A nanobody against a 2Fe-2S ferredoxin domain

The target was a 2Fe-2S ferredoxin-type domain-containing protein from Actinomycetota. Domains of this family typically carry electrons on a small iron-sulfur cluster.

Target sequence: MPDVTYVLADGRELTIDVPCGQSIMDGSVRNNLPGIVAECGGSCSCATCHVYLEESFRDRFDEITDEERDLLEFADGAQPNSRLSCQLIVSQETDGARVVVPMS

The site centred on an acidic helix, where Glu67, Glu68, Asp70 and Glu73 surrounded the hydrophobic Leu71 and Phe74, with Asp76 just beyond. Nearby lay a loop running from Ser43 to Ala47, along with Asp26, Cys86 and Gln87.

The binder was a nanobody, numbered here sequentially along its chain and not by an antibody scheme.

Starting sequence: QVQLVETGGGLVQAGGSLRLSCAASGNGFVILLRGWYRQAPGKQRELVAAINIGGRTRYADSVQGRFTISRDNAKNAVYLQMNSLTPEDTAVYFCNAIVLYGEPGSPPQRYWGQGTQVTVSS

Predicted starting complex, target first:
Amino acid sequence: MPDVTYVLADGRELTIDVPCGQSIMDGSVRNNLPGIVAECGGSCSCATCHVYLEESFRDRFDEITDEERDLLEFADGAQPNSRLSCQLIVSQETDGARVVVPMS
Amino acid sequence: QVQLVETGGGLVQAGGSLRLSCAASGNGFVILLRGWYRQAPGKQRELVAAINIGGRTRYADSVQGRFTISRDNAKNAVYLQMNSLTPEDTAVYFCNAIVLYGEPGSPPQRYWGQGTQVTVSS
């Protein structure tokens, strides 16, 4: 089962097993990780599912779409490695992926 | 399916005002971002203004301070108030929405209205 390491705003790093086909956001919600909130009923437009994806894993996930990029324009602290965690789908190729939860 | 219908376009003299409206219809989705793009003859379509589900707004530099985007969630509508219009604002204005369907992992999808003509005479 692939795992994902979440770097939380308080500095803790937590590694969670996330089944293939689920999103990085799903892993955080199911494990009640702080700093990632599914306020929009599983949508991620309000920047609460905004994460920074470690650069070495960029090509292991689907490429960011123009739609996602436009949504990220509204996220505080958006950077070139910003992603919406609901769009980061876990697979065998993503095992060991690392994301940083933005400070709020 | 999401359907977007624009109203409010027309002819106006420079310095005048118009208000565009866009109503969204359909079910089974959440609207993440709504906005207005415009396209003048011979030019590329450009963003004018957008408002996300949380109510945050962004504007093109060329319209900042003159245009205001707002929404009415009960009517599922978005509005563009356009003040101090100049001939450079002449374009077809398109309503745009980015939506998310409820399935896990579904990507955001973009939809367009048919457009409404705004003409600003000097």

All structures and binding effects here were computed, and only experiments could confirm them. Each candidate was built from and compared with the reference, the best design up to that point.

1. Ser106Ala, in the binder's CDR3, left computed binding about the same. Serine had formed a hydrogen bond to the target's Gln87 through its backbone, and alanine kept that bond, so the hydroxyl appeared dispensable. The starting design remained the reference.

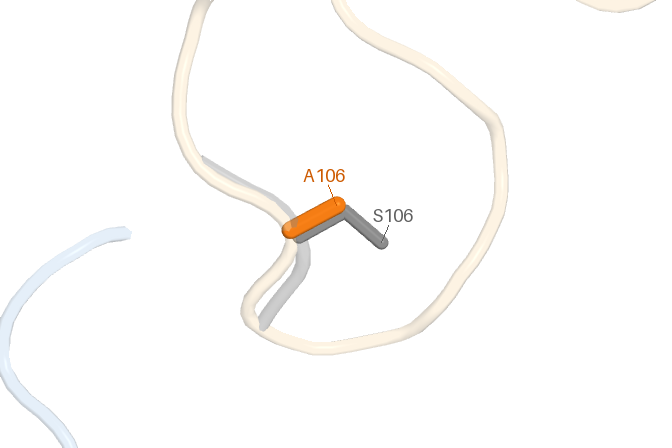
Close-up of Ser106Ala, with no target residue near enough to draw; in all close-ups, old side chains are gray, new ones orange and target residues blue. In every panel, a dashed line is a polar contact in that particular model; the text follows the consensus of the predictions, so the two can differ.

2. With Leu33Tyr/Ile51Leu/Arg56Thr/Arg110Leu, computed binding went down sharply. In the reference, Leu33 of CDR1 lay against the target's Asp70, Leu71 and Phe74, while Ile51 of CDR2 only grazed Phe74. The binder's Arg56 and Arg110 formed salt bridges with Asp76 and Asp70, respectively. The candidate could not be placed reliably on the target. Removing positive charges opposite an acidic surface may have hurt, but no single substitution could be blamed, and all were dropped.

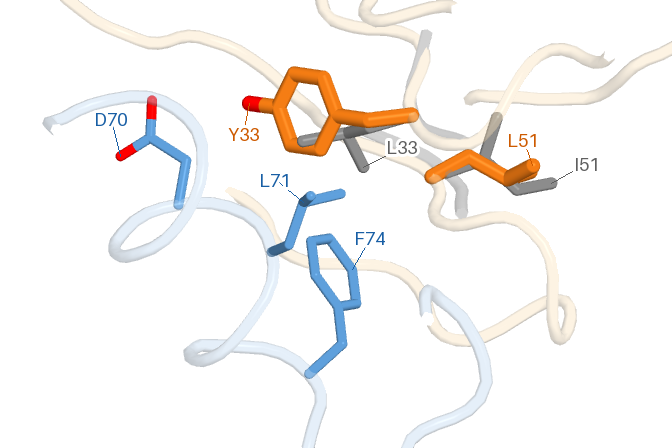
Leu33Tyr and Ile51Leu overlaid on the reference pose, with the target's Asp70, Leu71 and Phe74.

3. Leu33Arg brought a large drop in computed binding. Arginine might seem a natural partner for the target's Asp70, but the leucine had also covered Leu71 and Phe74, and no dependable pose emerged without it. A long, charged side chain was probably a poor fit for that hydrophobic patch. Leucine stayed.

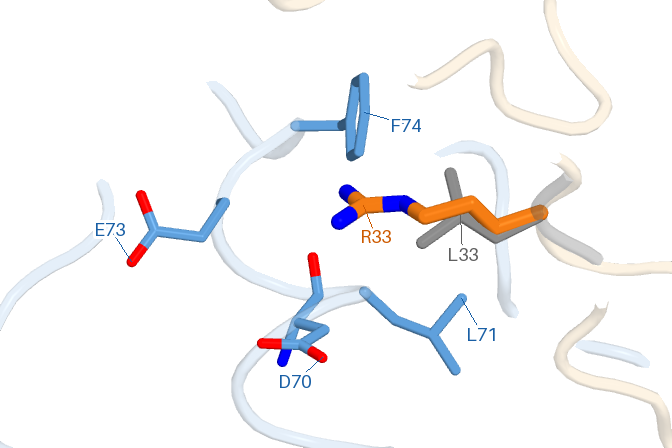
Leu33Arg overlaid on the reference pose, beside the target's Asp70, Leu71, Glu73 and Phe74.

4. Computed binding went far down with Asn52Leu/Ile53Phe/Arg58Met/Gly105Phe. In CDR2, Leu52 kept the contact with the target's Phe74 and added Cys46, while Phe53 met Ser45 as isoleucine had. Met58 still touched Glu73 and Phe74, but lacked arginine's salt bridge and hydrogen bond to Glu73. In CDR3, Phe105 remained as marginal to Cys86 and Ile89 as glycine had been, and the unchanged Ile98 lost touch with the target's Leu71. Trading polar interactions for hydrophobic bulk may have been costly, though the causes could not be separated. The set was discarded.

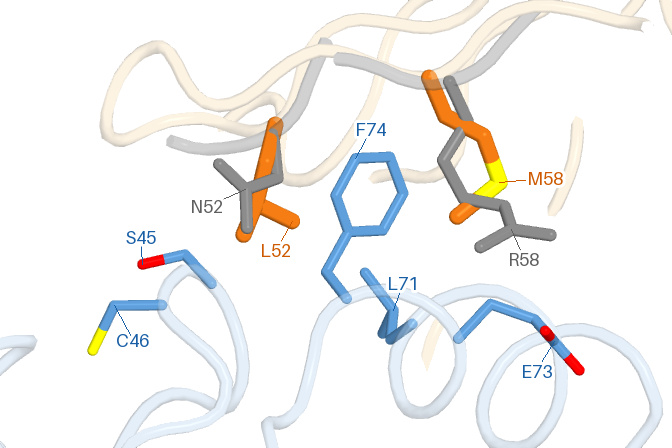
Arg58Met and Asn52Leu, with the target's Ser45, Cys46, Leu71, Glu73 and Phe74.

5. Ile98Arg, in CDR3, sent computed binding steeply down. Isoleucine had rested against the target's Glu67 and Leu71, whereas the arginine version had no trustworthy placement. Despite the acidic neighbours, there may have been too little room for so long a side chain. The reference was unchanged.

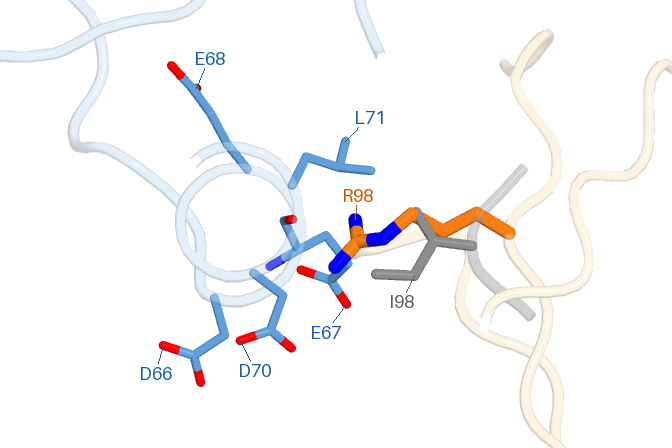
Ile98Arg overlaid on the reference pose, near the target's Glu67, Glu68, Asp70 and Leu71.

6. For Ile98Asn, computed binding also went down by a wide margin. The model was again uncertain, so nothing could be seen replacing the contacts with Glu67 and Leu71. Asparagine is small, which suggested that length was not the whole story and that nonpolar character mattered too. Isoleucine was retained.

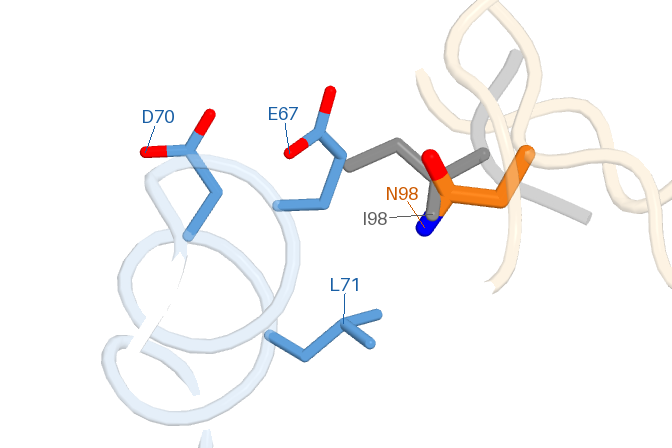
Ile98Asn overlaid on the reference pose, with the target's Glu67, Asp70 and Leu71.

7. Val30Asp/Arg56Leu/Arg58Tyr/Arg110Asn drove computed binding far down. The binder's Val30 had no steady contact, but Arg56, Arg58 and Arg110 had paired with the target's Asp76, Glu73 and Asp70, in that order. No reliable complex was obtained. Removing these charges while adding an acid plausibly spoiled the electrostatic match, although the individual effects were unknown. None was kept.

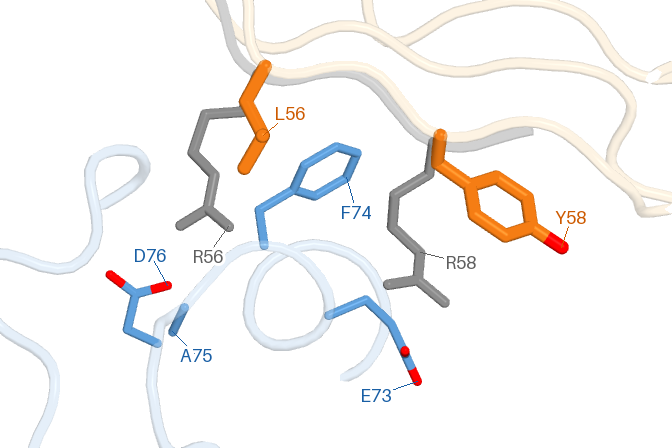
Arg58Tyr and Arg56Leu overlaid on the reference pose, with the target's Glu73, Phe74 and Asp76.

8. With Pro108Leu, in CDR3, computed binding went up. Proline had touched the target's Leu71 and Gln87, and leucine kept both while reaching Glu67 and Glu68. Its longer, branched side chain seemed to cover the helix more fully, outweighing the loss of the contact between the binder's Ile98 and Leu71. This candidate became the reference.

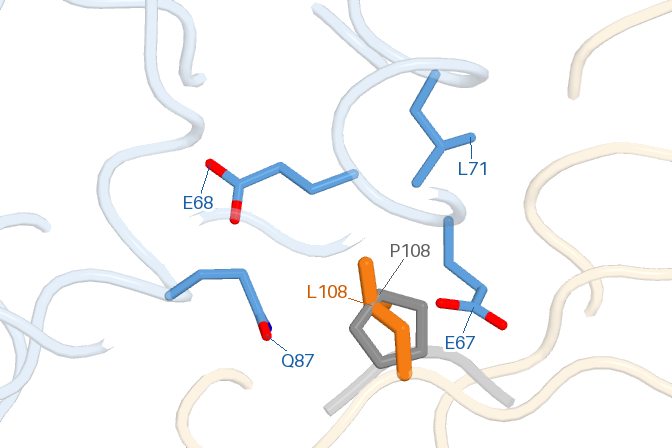
Pro108Leu among the target's Glu67, Glu68, Leu71 and Gln87.

9. Ile98Tyr produced a large fall in computed binding. By now the isoleucine touched only the target's Glu67, yet tyrosine left the pose unresolved. Taken with arginine and asparagine, this suggested that the position needed a side chain both compact and nonpolar. The reference stood.

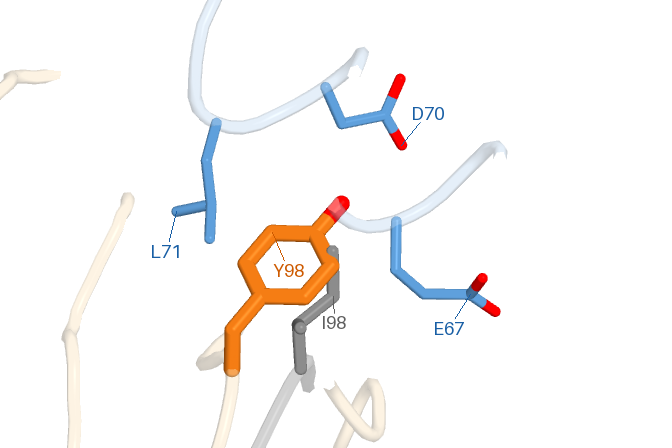
Ile98Tyr beside the target's Glu67, Asp70 and Leu71.

10. Computed binding hardly moved with Gly105Ile. Glycine had only brushed the target's Cys86 and Ile89, whereas isoleucine made proper contact with Ile89. That added hydrophobic contact brought no evident benefit, and glycine stayed.

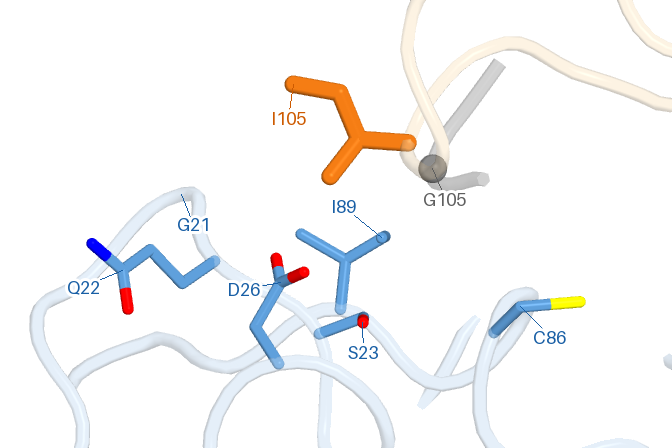
Gly105Ile, with target residues including Asp26, Cys86 and Ile89.

11. Ile51Thr/Asn52Lys/Ile53Leu/Ser106Thr took computed binding a long way down. The binder's Ile51 had no regular partner, Asn52 met the target's Phe74, Ile53 lay against Ser45 and Cys46, and Ser106 held its backbone bond to Gln87. The candidate's placement was too uncertain to interpret. Lysine beside an aromatic patch was one possible cause, but it was never tested alone. The set was rejected.

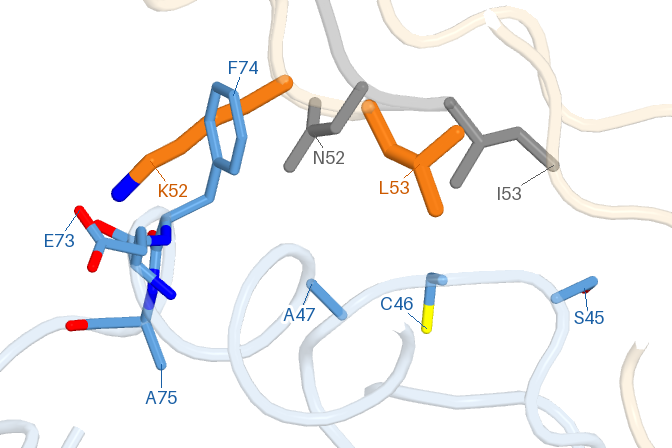
Ile53Leu and Asn52Lys overlaid on the reference pose, with the target's Ser45, Cys46, Ala47 and Phe74.

12. After Asn52His, computed binding went up. Asparagine had touched only the target's Phe74, while histidine spanned Phe74 and Ser45, its flat, polar ring perhaps suiting both. The rest of the interface shifted too. The binder's Leu100 reached Cys86, and the backbones of Gly105 and Leu108 gained hydrogen bonds to Asp26 and Gln87, respectively. Meanwhile, its Leu32 left Ser45 and its Ile53 left Cys46. The benefit may therefore have been partly indirect. Histidine was carried forward.

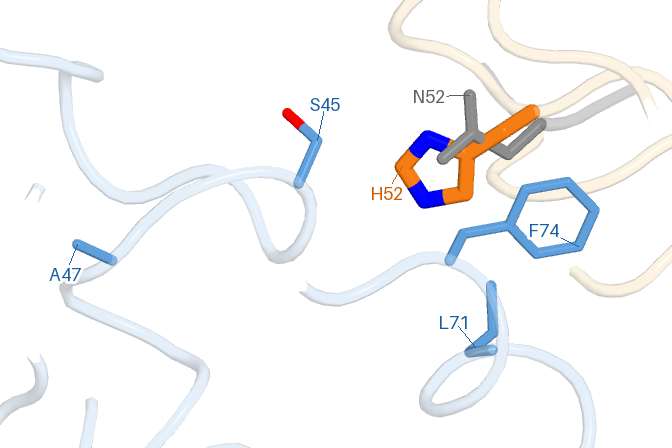
Asn52His, with the target's Ser45, Ala47, Leu71 and Phe74.

13. Arg56Lys/Arg58Lys/Tyr101Pro/Gly102Phe raised computed binding. Lys56 kept the salt bridge to the target's Asp76 and the contact with Phe74, but lost the hydrogen bond to that residue's backbone. Lys58 stayed against Phe74 and let go of Glu73. Positions 101 and 102 in CDR3 had no steady target contact before or after. The contacts did not explain the gain, and an effect on loop shape was only a possibility. The substitutions entered the reference together.

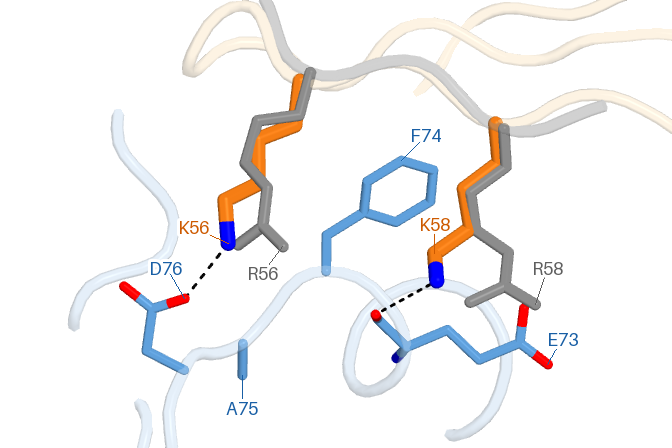
Arg56Lys and Arg58Lys, with the target's Glu73, Phe74, Ala75 and Asp76.

14. Under Val30Ile/His52Asn/Leu100Gln/Leu108Pro, computed binding went down heavily. Ile30 merely skimmed the target's Cys40. Asn52 kept Phe74 but lost Ala47, which histidine had come to touch. Gln100 exchanged leucine's contacts with Cys44 and Cys86 for a hydrogen bond to Ser45. Pro108 gave up Glu67, Glu68 and the backbone bond to Gln87. The binder's Leu33 regained Asp70, but the backbone bonds from its Gly105 and Ser106 disappeared. Undoing the earlier gains at 52 and 108 probably contributed, and the reference was kept.

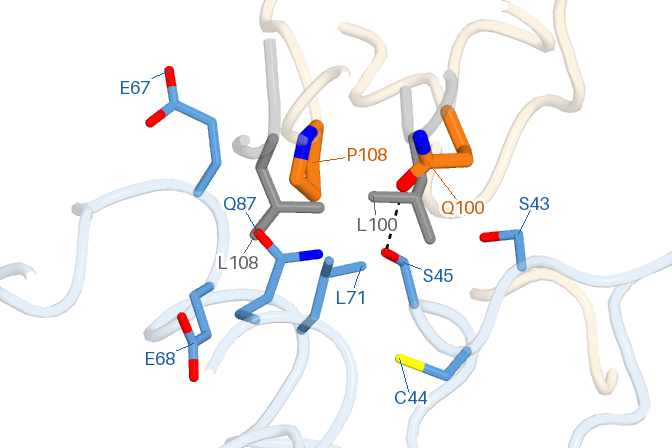
Leu108Pro and Leu100Gln, with the target's Cys44, Ser45, Glu67, Glu68, Leu71 and Gln87.

15. Ile53Thr made no appreciable difference to computed binding. Isoleucine had leaned on the target's Ser45, and the smaller threonine found no steady partner, so that contact apparently contributed little. The substitution was not adopted.

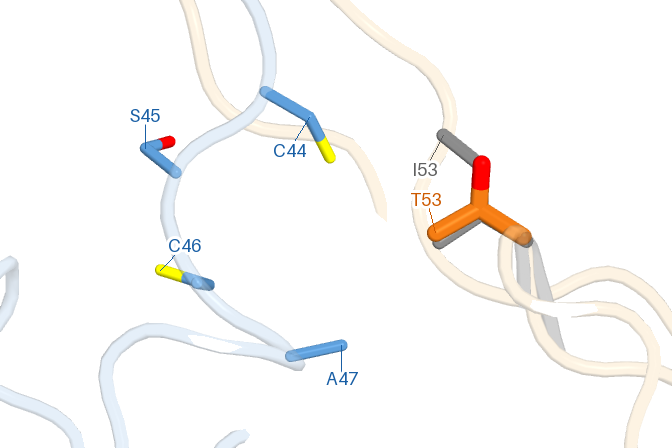
Ile53Thr next to the target's Cys44, Ser45, Cys46 and Ala47.

16. Computed binding went down with Leu100Gln. Leucine had nestled against the target's Cys44 and Cys86, whereas glutamine made only glancing contact with them and Gln87. The bond from the binder's Gly105 to Asp26 also vanished. A polar amide seemed less suited to these cysteines, and leucine stayed. The decline was milder than in candidate 14, suggesting that the other substitutions there had added to the loss.

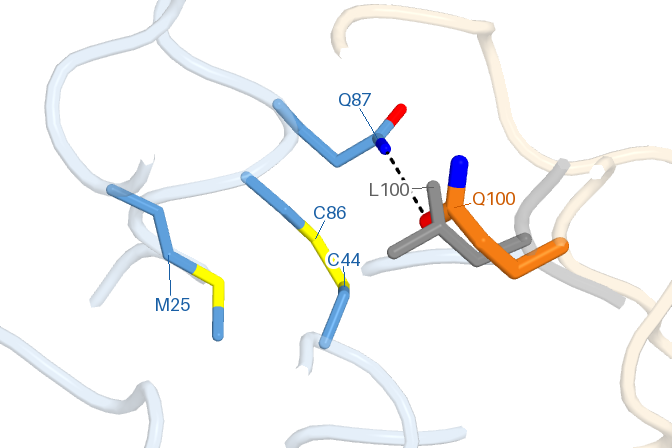
Leu100Gln among the target's Met25, Cys44, Cys86 and Gln87.

The best design overall was candidate 13, carrying Asn52His/Arg56Lys/Arg58Lys/Tyr101Pro/Gly102Phe/Pro108Leu. Its computed binding was far above that of the start, and its interface was predicted with confidence.

Final sequence: QVQLVETGGGLVQAGGSLRLSCAASGNGFVILLRGWYRQAPGKQRELVAAIHIGGKTKYADSVQGRFTISRDNAKNAVYLQMNSLTPEDTAVYFCNAIVLPFEPGSPLQRYWGQGTQVTVSS

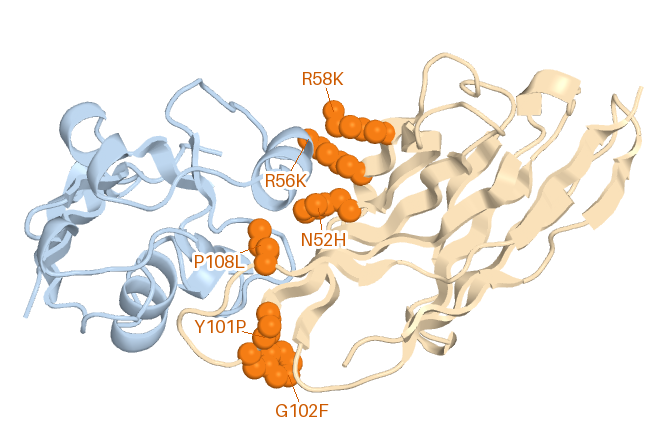
The whole final complex, with the target pale blue, the binder pale orange and side chains that differ from the start as orange spheres.

For this target, the predictions favored aliphatic binder side chains along the helix: Leu33 over Leu71 and Phe74, Ile98 against Glu67, and Leu108 reaching from the helix to Gln87. They also favored leucine at 100 against Cys44 and Cys86, and histidine at 52 beside Phe74 and Ala47. Around that core, the best model held positive charges at binder positions 56, 58 and 110, with Lys56 paired to Asp76 and Arg110 to Glu67 and Asp70, although those charges were never tested singly. CDR3 backbone hydrogen bonds to Asp26 and Gln87 completed the interface, while positions 53, 105 and 106 each tolerated a lone substitution without predicted gain. The predictions argued against arginine at 33, against charged, polar or aromatic replacements at 98, against glutamine at 100 and, less directly, against stripping the positive charges that faced the target's acidic rim.